# Substitutions in an antibody Fv against a MerR family regulator

The target was a MerR family transcriptional regulator from Marixanthomonas, possibly a single domain: MAHSKYIQVTTYCKQTKIDRDFVDALQQYGLIEVRTTQKEPCIAEDDITEIERMFRLHKELGINLEGIDTLNHLVKRMHDMEAELFKLKQRLKLYE

The starting Fv, numbered sequentially along each chain: VH: EVQLVQSGPELKKPGASVKVSCKASGYDFEEGSINWVRQAPGQGLEWMGWINTKTGEPTYADDFKGRFVFSLDTSVSTAYLQISSLKAEDTAVYYCERNYGEPNWGQGTLVTVSS VL: DIQVTQSPSSLSASVGDRVTITCITSTDVRKSVNWYQQKPGKVPKLLISGASNLEPGVPSRFSGSGSGTDFTLTISSLQPEDVATYYCLQRRGGLRTFGQGTKVEIK

Here is the predicted structure of the unmutated complex.
Amino acid sequence: MAHSKYIQVTTYCKQTKIDRDFVDALQQYGLIEVRTTQKEPCIAEDDITEIERMFRLHKELGINLEGIDTLNHLVKRMHDMEAELFKLKQRLKLYE
Amino acid sequence: EVQLVQSGPELKKPGASVKVSCKASGYDFEEGSINWVRQAPGQGLEWMGWINTKTGEPTYADDFKGRFVFSLDTSVSTAYLQISSLKAEDTAVYYCERNYGEPNWGQGTLVTVSS
Amino acid sequence: DIQVTQSPSSLSASVGDRVTITCITSTDVRKSVNWYQQKPGKVPKLLISGASNLEPGVPSRFSGSGSGTDFTLTISSLQPEDVATYYCLQRRGGLRTFGQGTKVEIK
């Protein structure tokens, strides 16, 4: 199946034992999207890996959601800088 | 069916206080947050902040730290916005909005501050 | 608070024209931008969530794009019922900032 599937937030929280309040807080902080499907709040299954990564940061490392948001931002910025550095290095190789 | 019903229009003098209510129905009030949004006549939307309906903890935008207070009465599924020391520039429509998946807006409450 | 600059402040276009409205944020907000439509005397209506996700019941002529700091709302073929003011909203980190709004009119 090539299309994103959705899971109800309540079902997801029951299956994974992740607190509903944590999922709500992720949505509030813009870290995930919650969409209403058939009148129920749902998350995309494609987001599950990211939710679980953020849950581990929160529970295992004690990082609060503001810290997780900052970490996500900094990691993305680092990746963008690495990609730009790679492009610049490839251009320099054209000059031997 | 999710509904947010706000209290009626208010006419106040500078220096007075006002309390706008936002009664929620059709969902578990503790699910999500209530945002407050201001729109002065002929102007754009301004986000004022939000209140966590489970914990009662408010968050205010920088420009709304001070005279603006969010509160709840969970026994009647109602959020409140209180504005103290009213100024003429507080004249605006004040909206409540449920911040959870499908957005739901209150109908707005016009607060007019005039001498 | 994160600054949001929306442009243009107003525009006038013919029915059928492609209309583009932009939002620029002062810091990277990833995809945490919503777009709203507000007609006079009405409450705002959500069109686009998460930068590009079309909300149910919103016509397919509306689309959103962007990530990071630069965001665009596009109306592929402007219709008379699209006369409204449009707002972007950034939602990163539990904070919200509206753009100044863009008033769209028919020539």

All structures and outcomes here were computed, and none was measured in an assay.

## Round 1: heavy Lys54Leu, light Arg91Leu

The predicted verdict on heavy Lys54Leu with light Arg91Leu was weaker binding. Heavy Lys54, in CDR-H2, had formed a salt bridge with target Asp21, which leucine cannot make. Light Arg91, in CDR-L3, had only grazed target Gln27 through Gly30 and Glu33. The variant could not be placed reliably, and the starting design remained the parent sequence.

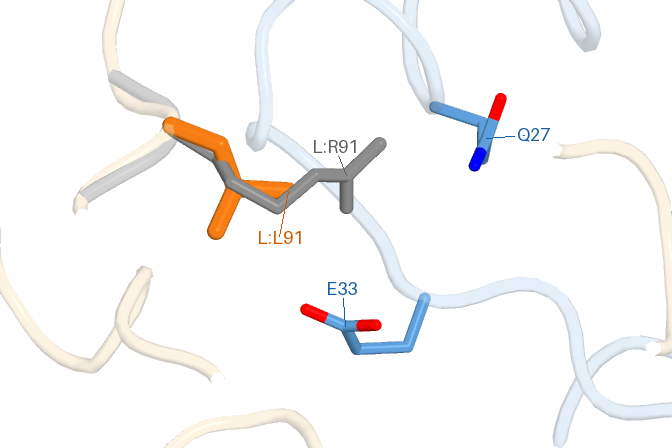
Light Arg91Leu on the parent's pose near target Gln27 and Glu33, with the old side chain gray, the new one orange and target residues blue. In every panel, a dashed line is a polar contact in that particular model; some don't hold up in repeat predictions, and the text doesn't count them.

## Round 2: heavy Gly32Phe; light Ser49Lys, Gly50Asn, Leu54Gln

Heavy Gly32Phe with light Ser49Lys, Gly50Asn and Leu54Gln destabilized the modelled complex. All had been marginal contacts: the heavy glycine near target Asp24, the light residues near target Glu33 or Arg35. No dependable pose emerged, so crowding where the glycines had been was only a conjecture.

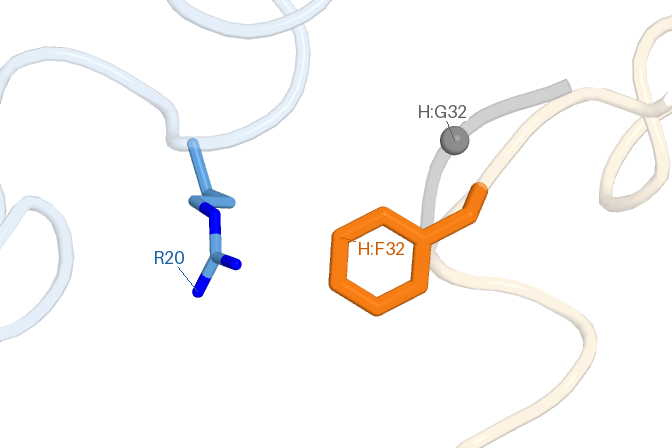
Heavy Gly32Phe on the parent's pose near target Arg20.

## Round 3: heavy Glu31Arg, light Glu55Arg

Heavy Glu31Arg and light Glu55Arg were evaluated together and helped predicted binding. In CDR-H1, heavy Glu31 had paired with target Arg20. Arginine still lay against that residue, despite the like charge, and bridged to target Asp21 and Asp24, suggesting that the helix's acids outweighed the repulsion. Light position 55 lost its salt bridge to target Arg35, while light Ser49 gained a hydrogen bond to target Glu33. Both substitutions entered the parent sequence.

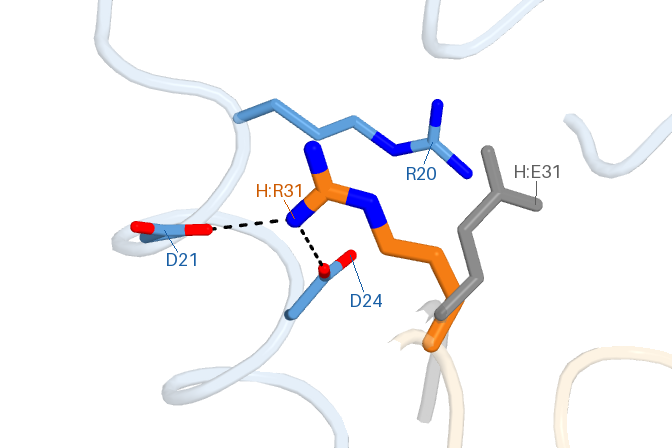
Heavy Glu31Arg with target Arg20, Asp21 and Asp24.

## Round 4: heavy Gly101Lys, light Ser49Asn

With heavy Gly101Lys and light Ser49Asn, much predicted affinity was lost. Heavy Gly101, in CDR-H3, had made main-chain hydrogen bonds with target Val34 and Thr36, and light Ser49, in the framework, had bonded to target Glu33. A long cation may have fitted poorly beside the target strand carrying Arg35, but no credible pose was available to show this.

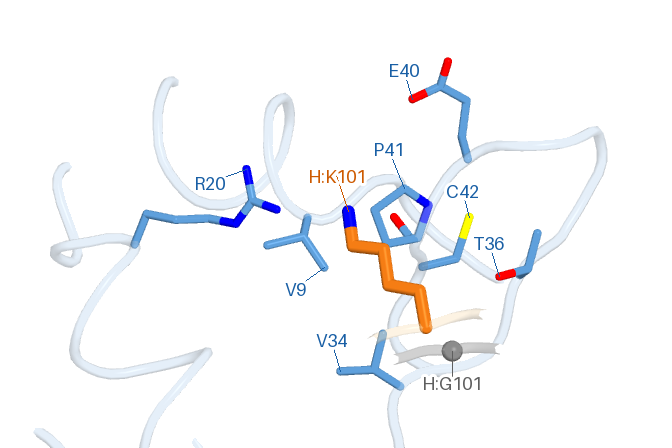
Heavy Gly101Lys on the parent's pose near target Arg20, Val34, Thr36 and Pro41.

## Round 5: heavy Arg31Phe; light Asp28Ser, Ser32His, Gly94Ala

For heavy Arg31Phe with light Asp28Ser, Ser32His and Gly94Ala, the computed verdict was poorer binding. Phenylalanine rested against target Arg20 but could not pair with its acidic neighbors, and heavy Tyr100 lost its hydrogen bond to that arginine. Light Ser28 largely withdrew from target His73. Light His32 kept the bond to the target Gly30 backbone and added packing, while light Ala94 met target Tyr29. These nonpolar gains apparently did not repay the polar losses.

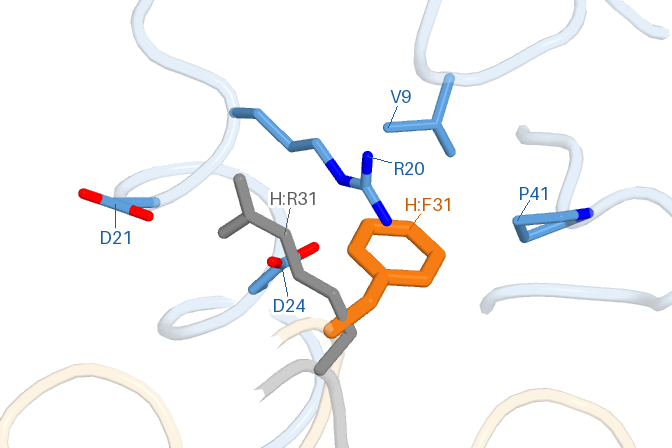
Heavy Arg31Phe with target Arg20, Asp21 and Asp24.

## Round 6: heavy Lys54Tyr, light Gly50His

Heavy Lys54Tyr with light Gly50His was predicted to destabilize the complex severely. Tyrosine removed the charge facing target Asp21, and histidine put a ring where CDR-L2 had just skimmed target Glu33. Either might have been responsible, since the variant's position on the target was unresolved.

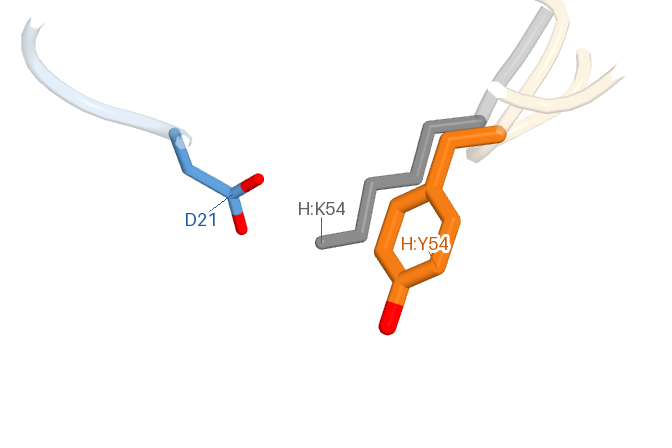
Heavy Lys54Tyr on the parent's pose near target Asp21.

## Round 7: heavy Tyr100Leu, light Arg92Thr

On evaluation, heavy Tyr100Leu with light Arg92Thr badly hurt predicted binding. Heavy Tyr100 had hydrogen-bonded to target Arg20 and Asp24 while nestling against Gln27, Val34 and Pro41. Light Arg92 had paired with target Asp69 and leaned on His73. No reliable pose was found, plausibly because leucine lacked the ring and hydroxyl, and threonine the reach and charge.

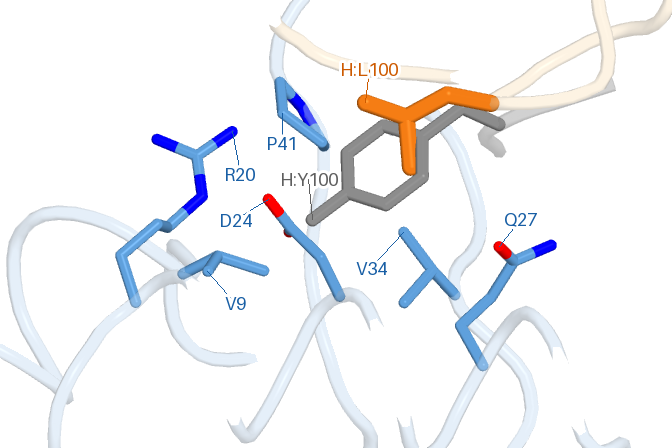
Heavy Tyr100Leu on the parent's pose near target Arg20, Asp24, Gln27, Val34 and Pro41.

## Round 8: heavy Gly101Asp, Pro103Asp; light Ser49Gln, Gly94Arg

As a result of heavy Gly101Asp and Pro103Asp with light Ser49Gln and Gly94Arg, predicted affinity was gained. Heavy Asp101 lay along target Val34, Arg35, Thr36 and Pro41, adding a side-chain hydrogen bond to Thr36, although the main-chain bond to Val34 disappeared. Heavy position 103 stayed clear of the target.

Light Gln49 both bonded to and pressed against target Glu33. Light Arg94 reached past the glycine's faint contacts to cover target Tyr29 and form a salt bridge with Glu66. The credit could not be divided, and all four substitutions joined the parent sequence.

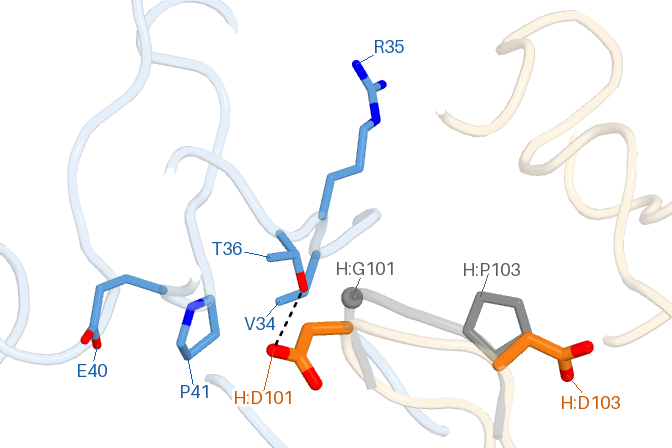
Heavy Gly101Asp and Pro103Asp with target Val34, Arg35, Thr36 and Pro41.

## Round 9: light Asp28Lys, Gly50Ala

The verdict on light Asp28Lys with Gly50Ala was far weaker predicted binding. In CDR-L1, Asp28 had touched target His73 and paired with target Lys76; lysine paired with target Asp80 instead. Light Arg30 lost its salt bridge to target Asp69, and light Arg92 its packing there, so the new ion pair may have come at its neighbors' expense. Light Ala50 remained peripheral to target Glu33.

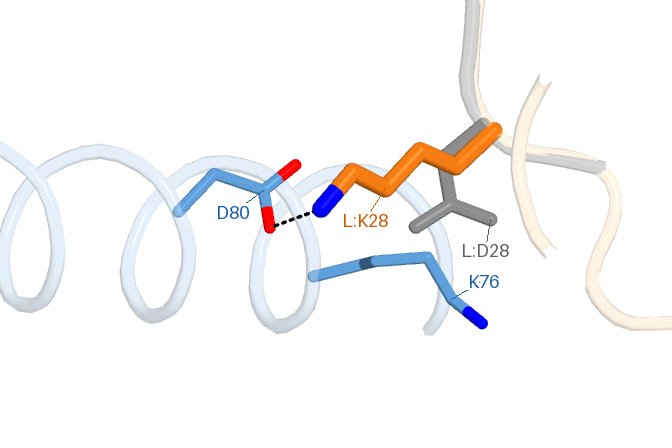
Light Asp28Lys with target Lys76 and Asp80, the parent laid onto the variant's pose.

## Round 10: heavy Lys54Gly, Asp101Asn; light Asp28Asn, Arg96Ile

Heavy Lys54Gly and Asp101Asn with light Asp28Asn and Arg96Ile greatly destabilized the computed complex. Each removed a charge, including the partners of target Asp21 and Lys76 and the acid beside target Thr36. Isoleucine also could not replace light Arg96's hydrogen bond to the target Gln28 backbone. Without a trustworthy pose, these losses could not be ranked.

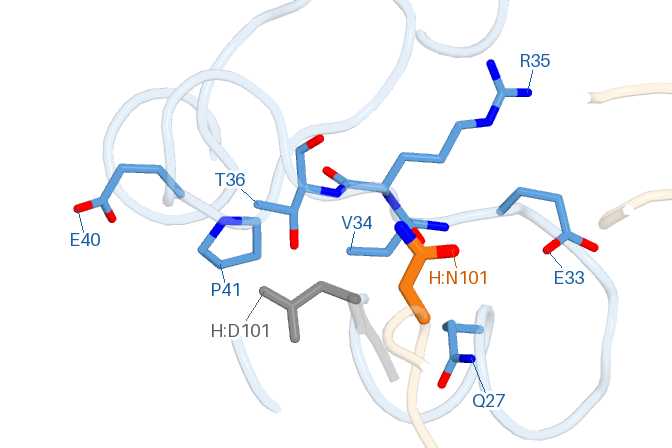
Heavy Asp101Asn on the parent's pose near target Val34, Arg35, Thr36 and Pro41.

## Round 11: heavy Arg31Lys; light Arg30Tyr, Ser32Glu, Arg96Pro

When evaluated, heavy Arg31Lys with light Arg30Tyr, Ser32Glu and Arg96Pro sharply hurt modelled binding. Lysine conserved the charge beside target Arg20. The light substitutions, however, removed a cation paired with target Asp69 and side chains that had bonded to the backbone of target Gly30 and Gln28. These seemed likelier causes, though the pose was indeterminate.

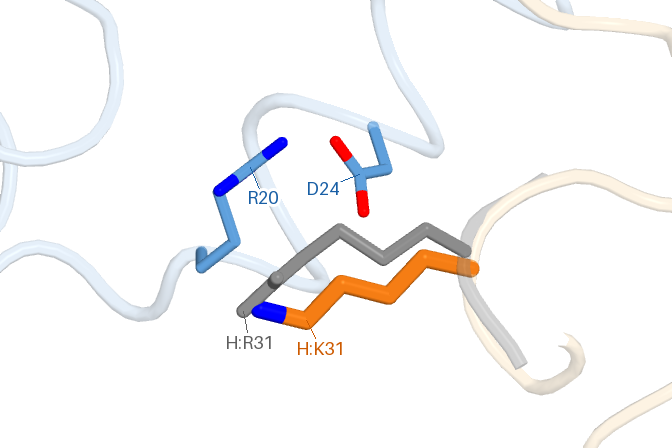
Heavy Arg31Lys on the parent's pose near target Arg20 and Asp24.

## Round 12: heavy Glu102Asp; light Asn53Glu, Arg92Lys, Arg96His

With heavy Glu102Asp and light Asn53Glu, Arg92Lys and Arg96His, predicted affinity was essentially neither gained nor lost. Light Glu53 turned simple contact with target Arg35 into a salt bridge. Light Lys92 kept the pairing with target Asp69 but left His73, and light Arg30 lost its own bridge to that aspartate. Heavy Asp102 and light His96 only brushed their former partners, target Thr36 and Gln28. Gains and losses may have cancelled, and the parent sequence stood.

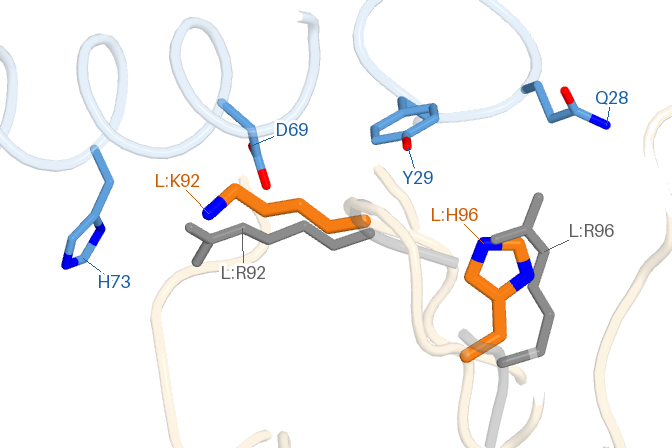
Light Arg92Lys and Arg96His with target Gln28, Tyr29, Asp69 and His73.

## Round 13: heavy Asn99Asp, Tyr100Gln; light Gln49Arg, Arg96Lys

Binding was predicted to worsen with heavy Asn99Asp and Tyr100Gln plus light Gln49Arg and Arg96Lys. Glutamine surrendered nearly all the tyrosine's contacts, heavy position 99 lost its hydrogen bond to target Gln27, and heavy Asp101 left target Pro41. Light Lys96 made no bond to target Gln28. New salt bridges from light Arg49 and Arg91 to target Glu33 apparently could not offset the loosened CDR-H3.

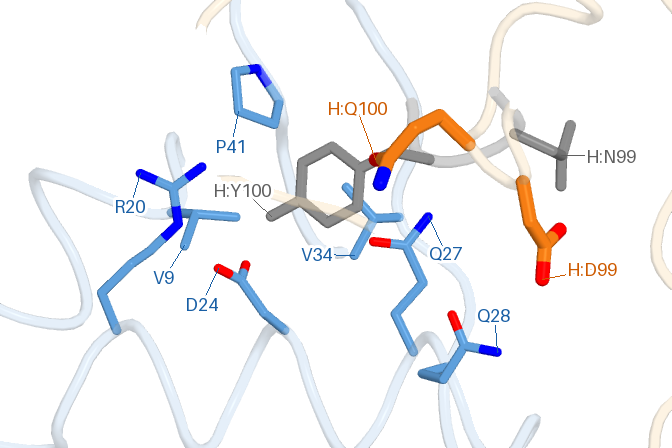
Heavy Tyr100Gln and Asn99Asp with target Arg20, Asp24, Gln27, Gln28, Val34 and Pro41.

## Round 14: heavy Lys54Arg; light Ser32Asp, Arg92Asn, Arg94Gln

The outcome of heavy Lys54Arg with light Ser32Asp, Arg92Asn and Arg94Gln was a much less stable predicted complex. Heavy position 54 stayed positive, but CDR-L3 lost its charges opposite target Asp69 and Glu66. Aspartate also could not ordinarily donate serine's hydrogen bond to the target Gly30 backbone. No convincing pose tested these explanations.

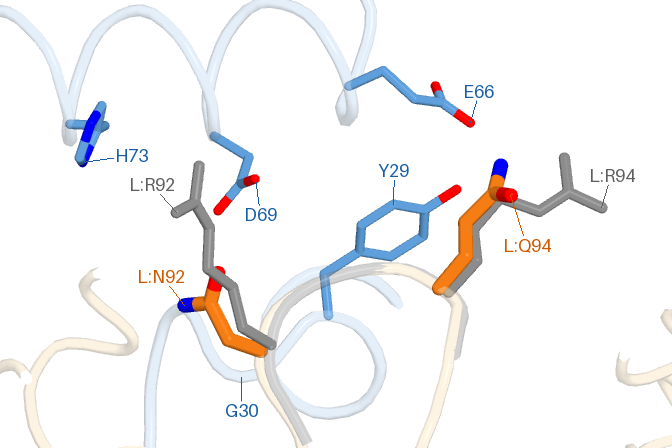
Light Arg94Gln and Arg92Asn on the parent's pose near target Tyr29, Glu66, Asp69 and His73.

## Round 15: heavy Ser33Asn, Ile34Met; light Arg55Glu, Arg96Lys

Evaluated together, heavy Ser33Asn and Ile34Met with light Arg55Glu and Arg96Lys helped predicted binding. Light Glu55 restored the original salt bridge to target Arg35, suggesting that arginine there had been a passenger in round 3. Light Lys96 kept the bond to the target Gln28 backbone, unlike in round 13. Heavy Asn33 traded a hydrogen bond to that glutamine for packing, and heavy Met34 made no lasting contact.

Elsewhere, heavy Trp50 reached target Tyr29, heavy Asn99 added a bond to target Gln27, and light Arg91 paired with target Glu33, while light Asp28 left target His73. The whole set entered the parent sequence.

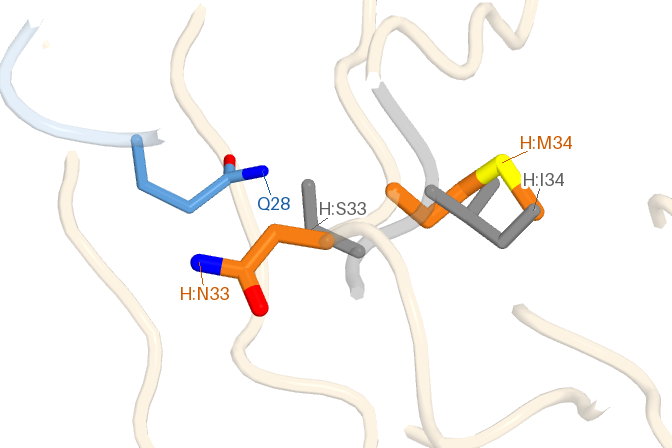
Heavy Ser33Asn and Ile34Met with target Gln28.

## Round 16: light Ser32Ala, Gly93Asn

Light Ser32Ala with Gly93Asn brought a large loss of predicted affinity. Alanine lacked the hydroxyl that had bonded to the target Gly30 backbone. Asparagine kept the main-chain bond to target Tyr29 and added packing and a hydrogen bond to target Asp69. Yet heavy Trp50 lost contact with target Tyr29, and light Arg91 and Lys96 lost their bonds to the backbone of target Gln27 and Gln28. Either substitution may have unseated this closely fitted region.

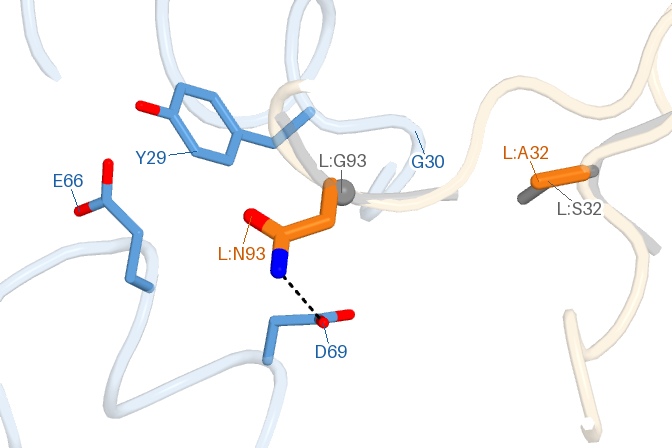
Light Gly93Asn and Ser32Ala with target Tyr29, Gly30, Glu66 and Asp69.

## The final design and the target's preferences

The best design came from round 15 and was predicted to bind far better than the start, with moderate confidence in its interface. It carried heavy Glu31Arg, Ser33Asn, Ile34Met, Gly101Asp and Pro103Asp, and light Ser49Gln, Gly94Arg and Arg96Lys.

Its sequence was: VH: EVQLVQSGPELKKPGASVKVSCKASGYDFERGNMNWVRQAPGQGLEWMGWINTKTGEPTYADDFKGRFVFSLDTSVSTAYLQISSLKAEDTAVYYCERNYDEDNWGQGTLVTVSS VL: DIQVTQSPSSLSASVGDRVTITCITSTDVRKSVNWYQQKPGKVPKLLIQGASNLEPGVPSRFSGSGSGTDFTLTISSLQPEDVATYYCLQRRGRLKTFGQGTKVEIK

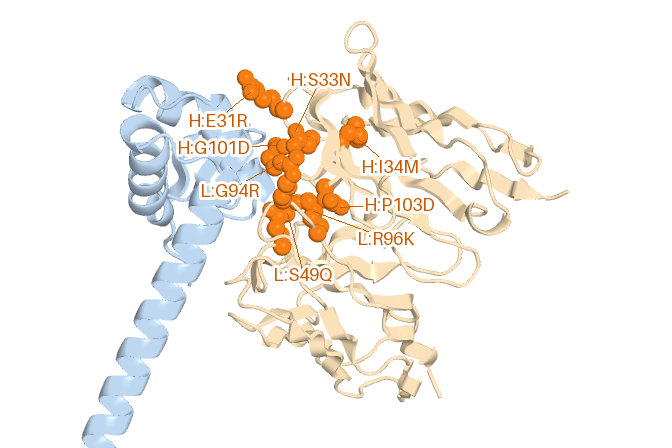
The final complex, with the target pale blue, the binder pale orange and side chains differing from the start as orange spheres.

Because substitutions always came in groups, preferences at single positions remained inferences. The predictions favored heavy Arg31 and Lys54 against target Asp21 and Asp24, and cations at light 30, 92 and 94 against target Asp69 and Glu66. Acids at light 28 and 55 suited target Lys76 and Arg35. In CDR-H3, they favored the ring and hydroxyl of Tyr100 between target Asp24 and Pro41, with Asp101 bonded to target Thr36.

The target's backbone from Gln27 to Gly30 was best served by hydrogen-bond donors at light 32, 91 and 96, with light Gly93 kept small and heavy Trp50 alongside. Light Gln49 suited target Glu33.

The predictions argued against stripping the paired charges or replacing heavy Tyr100. Every variant that altered heavy Lys54, light Ser32 or light Gly50 also fared worse, and a new salt bridge or hydrogen bond was no assurance of progress when established contacts were lost around it.